The target is a Mn-dependent transcriptional regulator of the DtxR family, from Amorphus; the chain used here may be only one domain of it. Proteins of this family typically control genes in response to metal ions.

Target sequence: MHLTDQEFDVLAALARLHNDHGEYIAADTLAGTVSGSDRRVVANVLHGLSDKQCVEFDDQDRVTITEAGAAALKAI

The binder is a 76-residue minibinder, a small helical protein, and this is where it began.

Starting design: HLSPRERRRRRAIYTLYFRYQDEFRENGRTMPRPETDDEMYQAAVDALGGNRAELEALIAELMREIEAAEAAEAAA

Most of its contacts came from its first helix. There, the binder's R10 and R11 formed salt bridges with the target's D9 and D5, and R11 also hydrogen-bonded to the backbone of L3 and packed on F8. Y14 and F18 covered the nonpolar patch around F8, A12, A15 and L73, while T15, R19 and D22 met the target's tail near K74. In the loop that follows, R33 paired with the target's D20, and the backbones of P34 and E35 hydrogen-bonded to R16. L62, E65 and I66 on the third helix rested against I76. One flaw stood out: the binder's E70 sat close to the target's D5, negative facing negative. No measured affinities support anything said here about binding; the structures and the outcomes are all computed.

The first variant combined D22Y, on helix 1, with E35D, in the loop. The pair was expected to weaken binding, and by a large margin, so the working design stayed as it was. D22 had paired with the target's K74, and E35 had held R16 through its backbone. With both mutations in place, the model gave no dependable placement for either new residue. Tyrosine cannot replace aspartate's negative charge opposite a lysine, which may have contributed, but the two effects cannot be separated.

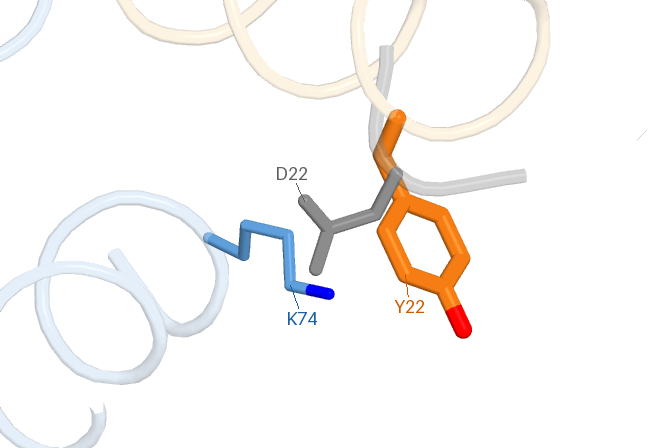
Close-up of D22Y beside the target's K74, with the old side chain in gray, the new one in orange and the target in blue. Throughout, dashed lines are the polar contacts of just the one model drawn; the text goes by what most predictions agree on, which may be fewer bonds.

Next came R11L with D22Q, both on helix 1. Introduced into this binder, the pair was predicted to be a severe setback for binding, and it was dropped. R11 had been doing three jobs: pairing with D5, hydrogen-bonding to the backbone of L3 and packing on F8. Leucine can offer only nonpolar contact, so the lost charge probably hurt. The new pose was too uncertain to show what either residue did, and D22Q may share the blame.

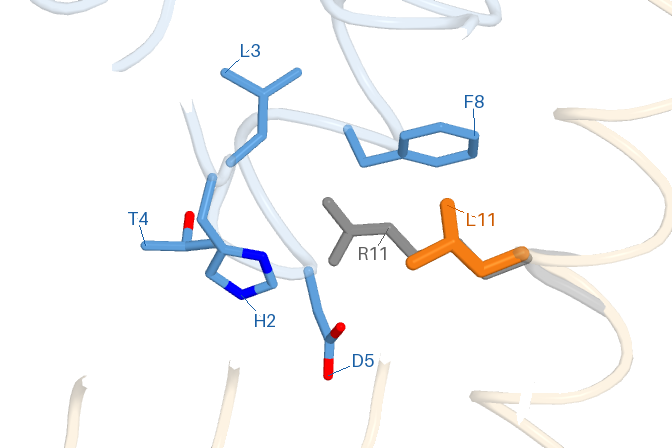
Close-up of R11L laid onto the earlier design's pose, with the target's H2, L3, T4, D5 and F8.

The third variant placed R11M on helix 1 and E65L on helix 3. It was flagged as probably far looser than the working design, which was kept. Methionine is long and flexible but, like leucine, carries no charge for D5. E65 had packed on the target's I76, where a leucine would seem at home, yet again no reliable pose emerged. The loss of arginine's charge is the likelier problem, though this pairing does not prove it.

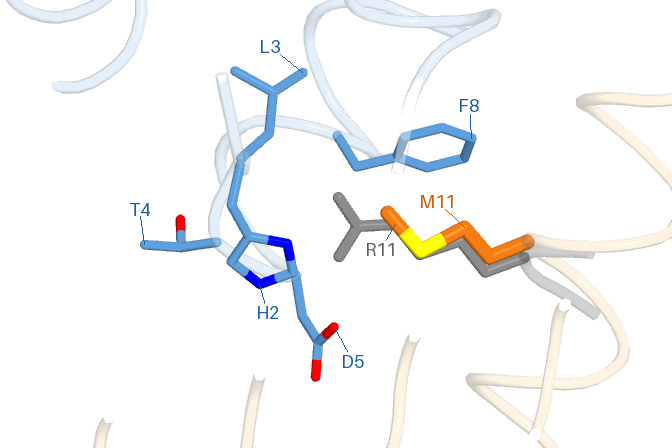
Close-up of R11M laid onto the earlier design's pose, with the target's H2, L3, T4, D5 and F8.

E35R, in the loop, was then joined by E73H, near the end of helix 3. Once both were made, the binder was predicted to grip the target more tightly than before, and both were carried forward. R35 kept the backbone hydrogen bond to R16 that E35 had made. At position 73, glutamate had hardly touched the target's H2, whereas histidine packed against it. That added ring contact may have helped, but the variant does not show how much each mutation contributed.

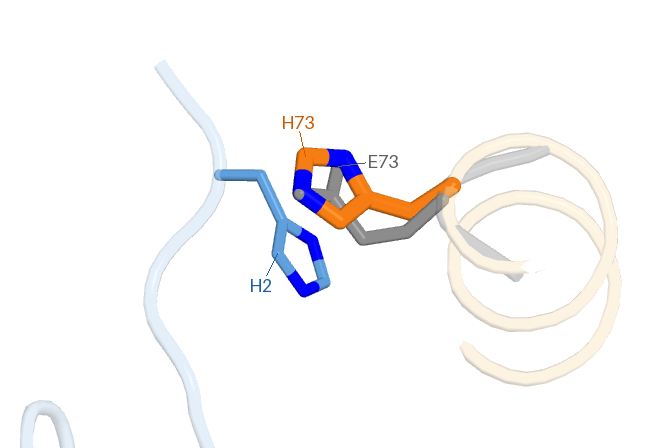
Close-up of E73H beside the target's H2.

Y14W, on helix 1, and L62K, on helix 3, were tried on this new working design. Together they were expected to weaken binding badly, and neither was kept. W14 still covered F8 and A12 and even reached R16, so the contacts at that position do not explain the drop. L62 had packed on I76, but K62 made only marginal contact with A75 and I76. A charged lysine probably suits that nonpolar spot poorly. The backbone hydrogen bond from R35 to R16 was lost as well.

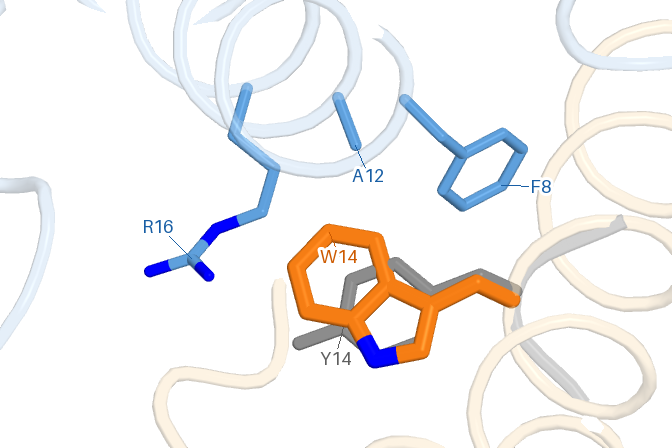
Close-up of Y14W with the target's F8, A12 and R16.

The next variant carried R33T, in the loop, and E65Q, on helix 3. In this binder, the pair was predicted to be an improvement for binding, and it became part of the working design. R33 had formed a salt bridge with D20 while packing on N19 and hydrogen-bonding to its backbone. The smaller T33 packed on R16 and D20 and hydrogen-bonded to D20. Meanwhile, the neighboring R35 formed its own salt bridge with D20, which may have made up for the charge lost at 33. Q65 packed on I76 just as E65 had.

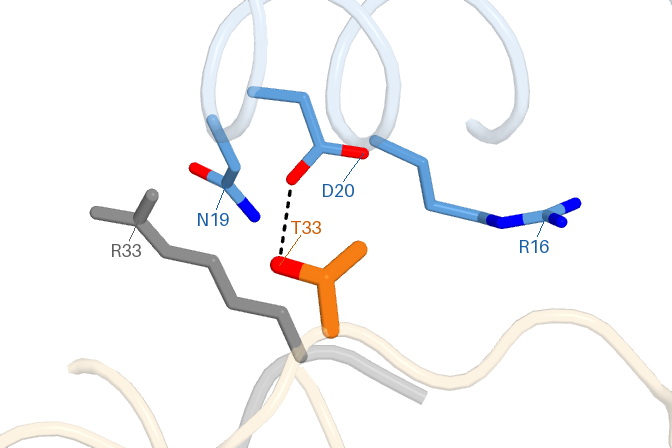
Close-up of R33T with the target's R16, N19 and D20.

T33S and Q65F revisited the same two positions. The pair was flagged as probably looser than the working design, a plain loss, and was not adopted. S33 kept the hydrogen bond to D20 but no longer packed on R16 or D20, perhaps because serine lacks threonine's methyl group. F65 still packed on I76, so its larger ring brought no clear new contact there. The two mutations were not tested apart.

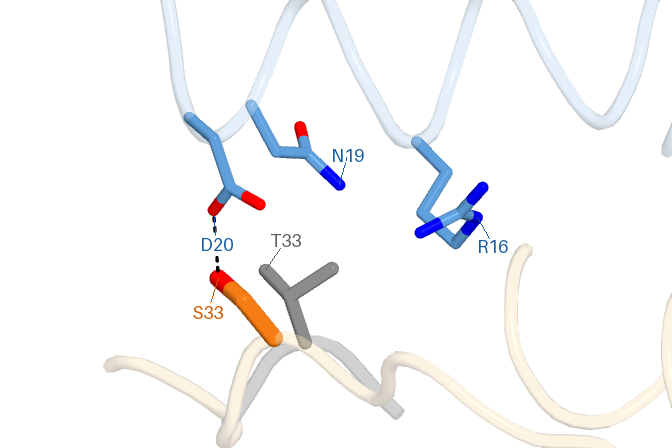
Close-up of T33S with the target's R16, N19 and D20.

D22W, on helix 1, was then combined with H73S, on helix 3. With both made, the binder was predicted to grip the target more loosely than the working design did, and both were discarded. W22 still packed on K74 but lost the salt bridge. S73 fell away from H2, being too small to replace histidine's ring, although the nearby A69 now touched H2. T15 also lost its hydrogen bond to the backbone of L73. Any of these losses could have counted.

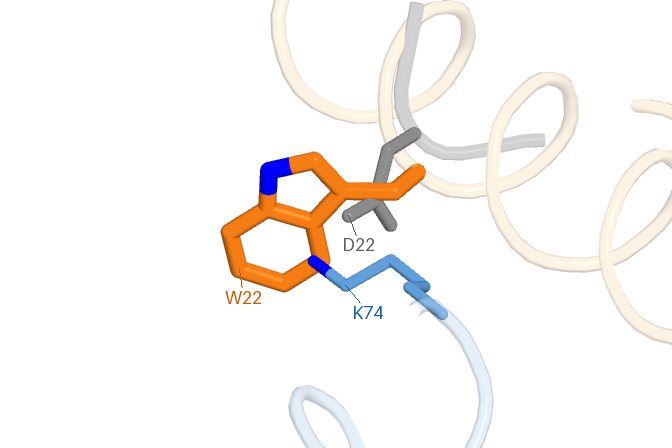
Close-up of D22W beside the target's K74.

T15I, on helix 1, and E70Q, on helix 3, came next. They were expected to improve binding, and both were carried forward. T15 had hydrogen-bonded to the backbone of L73 and packed on K74; I15 gave up that hydrogen bond but packed on both F8 and K74. Q70 removed the negative charge that had faced D5. Relief of that repulsion is a reasonable explanation, with the added nonpolar contact a second candidate. R11 also gained a hydrogen bond to the backbone of T4.

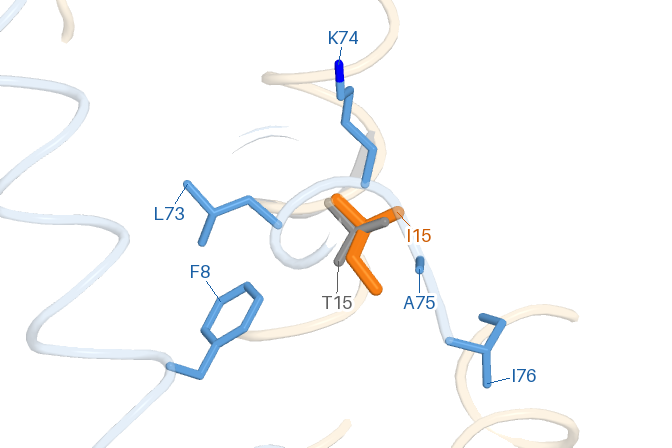
Close-up of T15I with the target's F8, L73, K74, A75 and I76.

R19W and R25N both fell on helix 1. Introduced into this binder, they were predicted to be a large setback for binding, and the working design stood. W19 kept both the hydrogen bond to the backbone of K74 and the packing on K74, so its own contacts do not account for the result. R25 had hydrogen-bonded to N19, while the shorter N25 made no steady contact. I66 also came away from I76, and R10 ended up near the target's R16, positive facing positive.

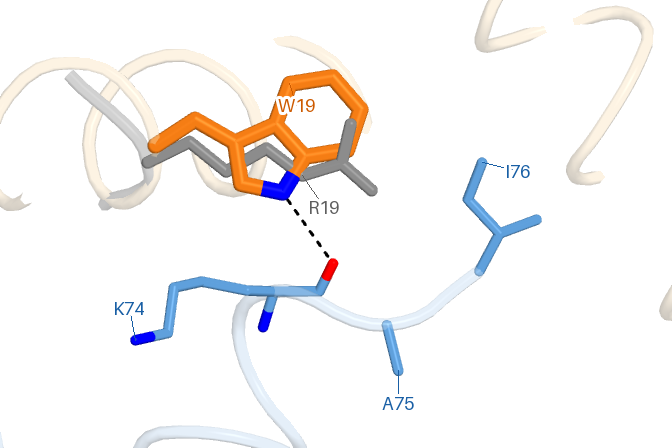
Close-up of R19W with the target's K74, A75 and I76.

H1S, at the very start of the chain, was paired with N27Q, toward the end of helix 1. The variant was flagged as probably indistinguishable from the working design, and it was not adopted. Neither position had steady contact with the target before or after, which fits the lack of any clear effect.

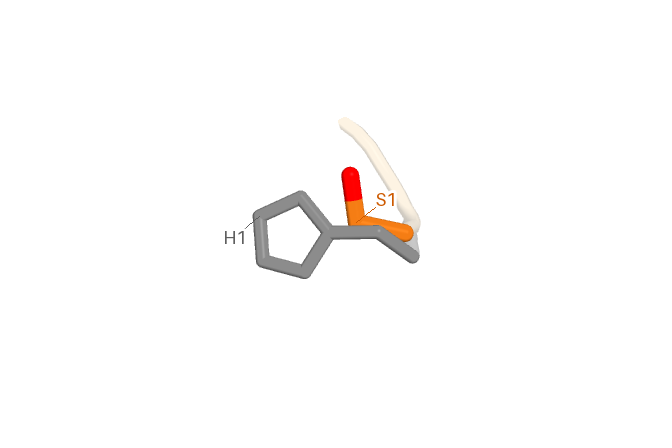
Close-up of H1S, with no target residue near enough to be drawn.

The next variant joined R10A, on helix 1, to H73Q, on helix 3. Once these were made, the binder was predicted to grip the target far more loosely than the working design did, so both were rejected. A10 could not form the salt bridge that R10 had made with D9, and nothing steady took its place. Q73 still packed on H2. The contacts therefore point to the lost charge at 10, although H73Q was never tested alone.

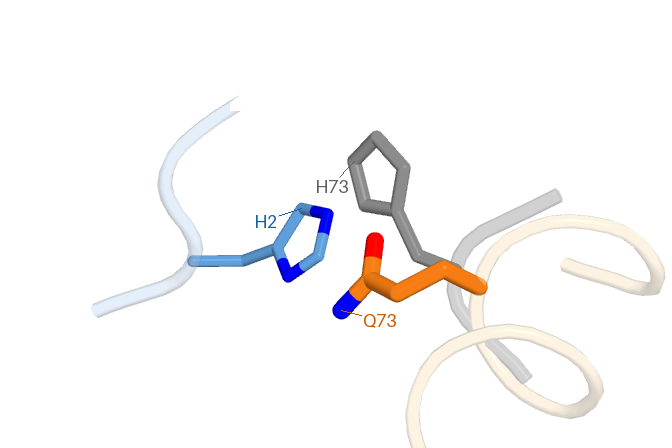
Close-up of H73Q beside the target's H2.

D22N and R25K brought two modest changes to helix 1. They were expected to leave binding about as it was, and the working design was retained. N22 gave up the salt bridge with K74 but hydrogen-bonded to it and kept packing there. K25 hardly reached N19, yet the binder's Q21 now hydrogen-bonded to that residue. These replacement contacts may have balanced the losses.

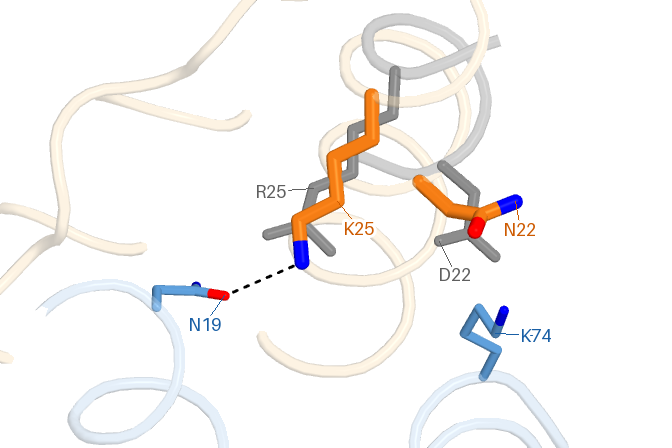
Close-up of D22N and R25K with the target's N19 and K74.

F18Q and R25Y also fell on helix 1. In this binder, the pair was predicted to be a severe setback for binding, and it was set aside. F18 had packed on A12, A15, L73 and K74, but Q18 only grazed A15. A polar side chain is probably a poor replacement for an aromatic ring on that largely nonpolar patch. Y25 lost R25's hydrogen bond to N19, and the contacts of R19 and D22 with K74 thinned too, so the damage was not confined to one position.

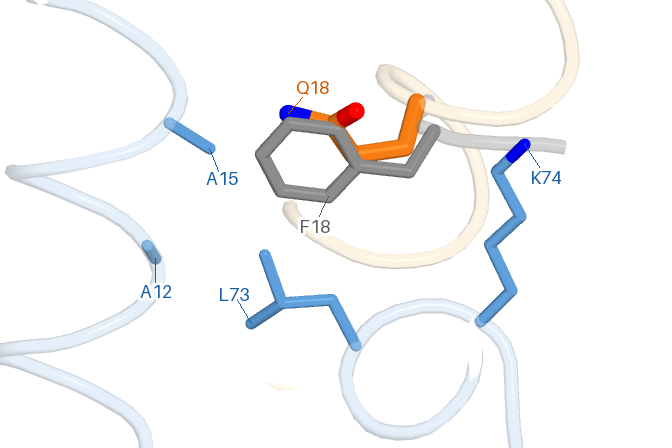
Close-up of F18Q with the target's A12, A15, L73 and K74.

R10K, on helix 1, was made together with Q65E, on helix 3. The pair was flagged as probably indistinguishable from the working design, which was left unchanged. K10 kept the salt bridge with D9, as expected of another positive side chain, and E65 packed on I76 as Q65 had. Elsewhere, R7 gained a hydrogen bond to the backbone of D5, while R11 lost one to T4 and I15 lost its packing on F8.

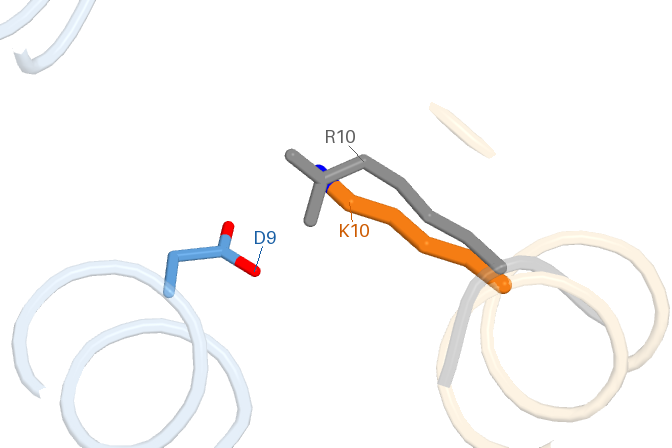
Close-up of R10K beside the target's D9.

The last variant put R11F and Y14E together on helix 1. With both made, the binder was predicted to grip the target far more loosely than the working design did, and neither was kept. R11 had combined its salt bridge to D5 with packing on F8, and Y14 had packed on F8 and A12. Phenylalanine lacks the charge for D5, and glutamate brings a negative charge to a nonpolar contact. Both are plausible faults, but no dependable pose was available to separate them.

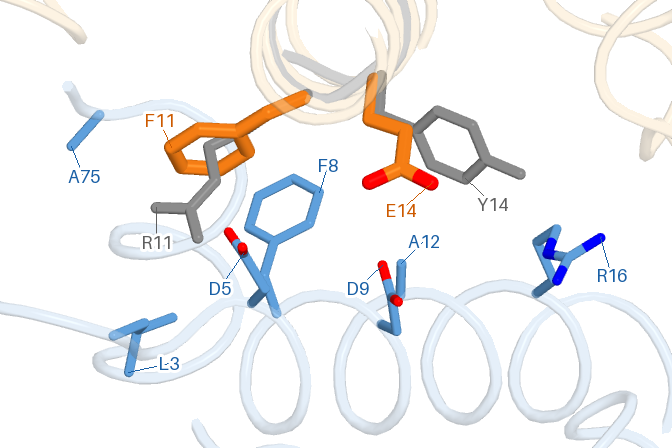
Close-up of R11F and Y14E laid onto the earlier design's pose, with the target's L3, D5, F8, D9, A12, R16 and A75.

The best design overall was therefore the one completed by T15I and E70Q, which also carried E35R, E73H, R33T and E65Q. It was predicted to bind far better than the starting design.

Final design: HLSPRERRRRRAIYILYFRYQDEFRENGRTMPTPRTDDEMYQAAVDALGGNRAELEALIAELMRQIEAAQAAHAAA

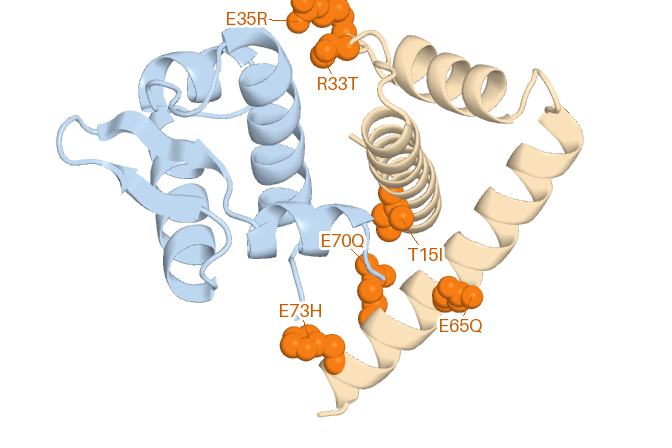
The whole final complex, with the target in pale blue, the binder in pale orange and the side chains that differ from the start as orange spheres.

Taken together, the predictions favor a binder whose first helix matches the target's alternation of acidic and nonpolar residues. Position 10 appears to need a positive charge for D9: lysine was tolerated, while the variant with alanine fared much worse. Arginine at 11 looks especially valuable beside D5 and F8, since every variant with leucine, methionine or phenylalanine there did far worse, though always with a second mutation. Position 18 seems to want a large nonpolar side chain over A12, A15 and L73, and isoleucine at 15 is compatible with F8 and K74. At 22, a small polar partner for K74 is favored; asparagine held up beside R25K, but the aromatic replacements came with losses.

In the loop, threonine at 33 and arginine at 35 together suit D20 and R16. On helix 3, a nonpolar residue at 62 seems the safer choice against I76, glutamine or glutamate can serve at 65, and histidine at 73 suits H2. The predictions advise against placing negative charge near D5, or giving up the positive charges that face D5 and D9. Because the mutations were made in pairs, these remain preferences to test, not settled rules.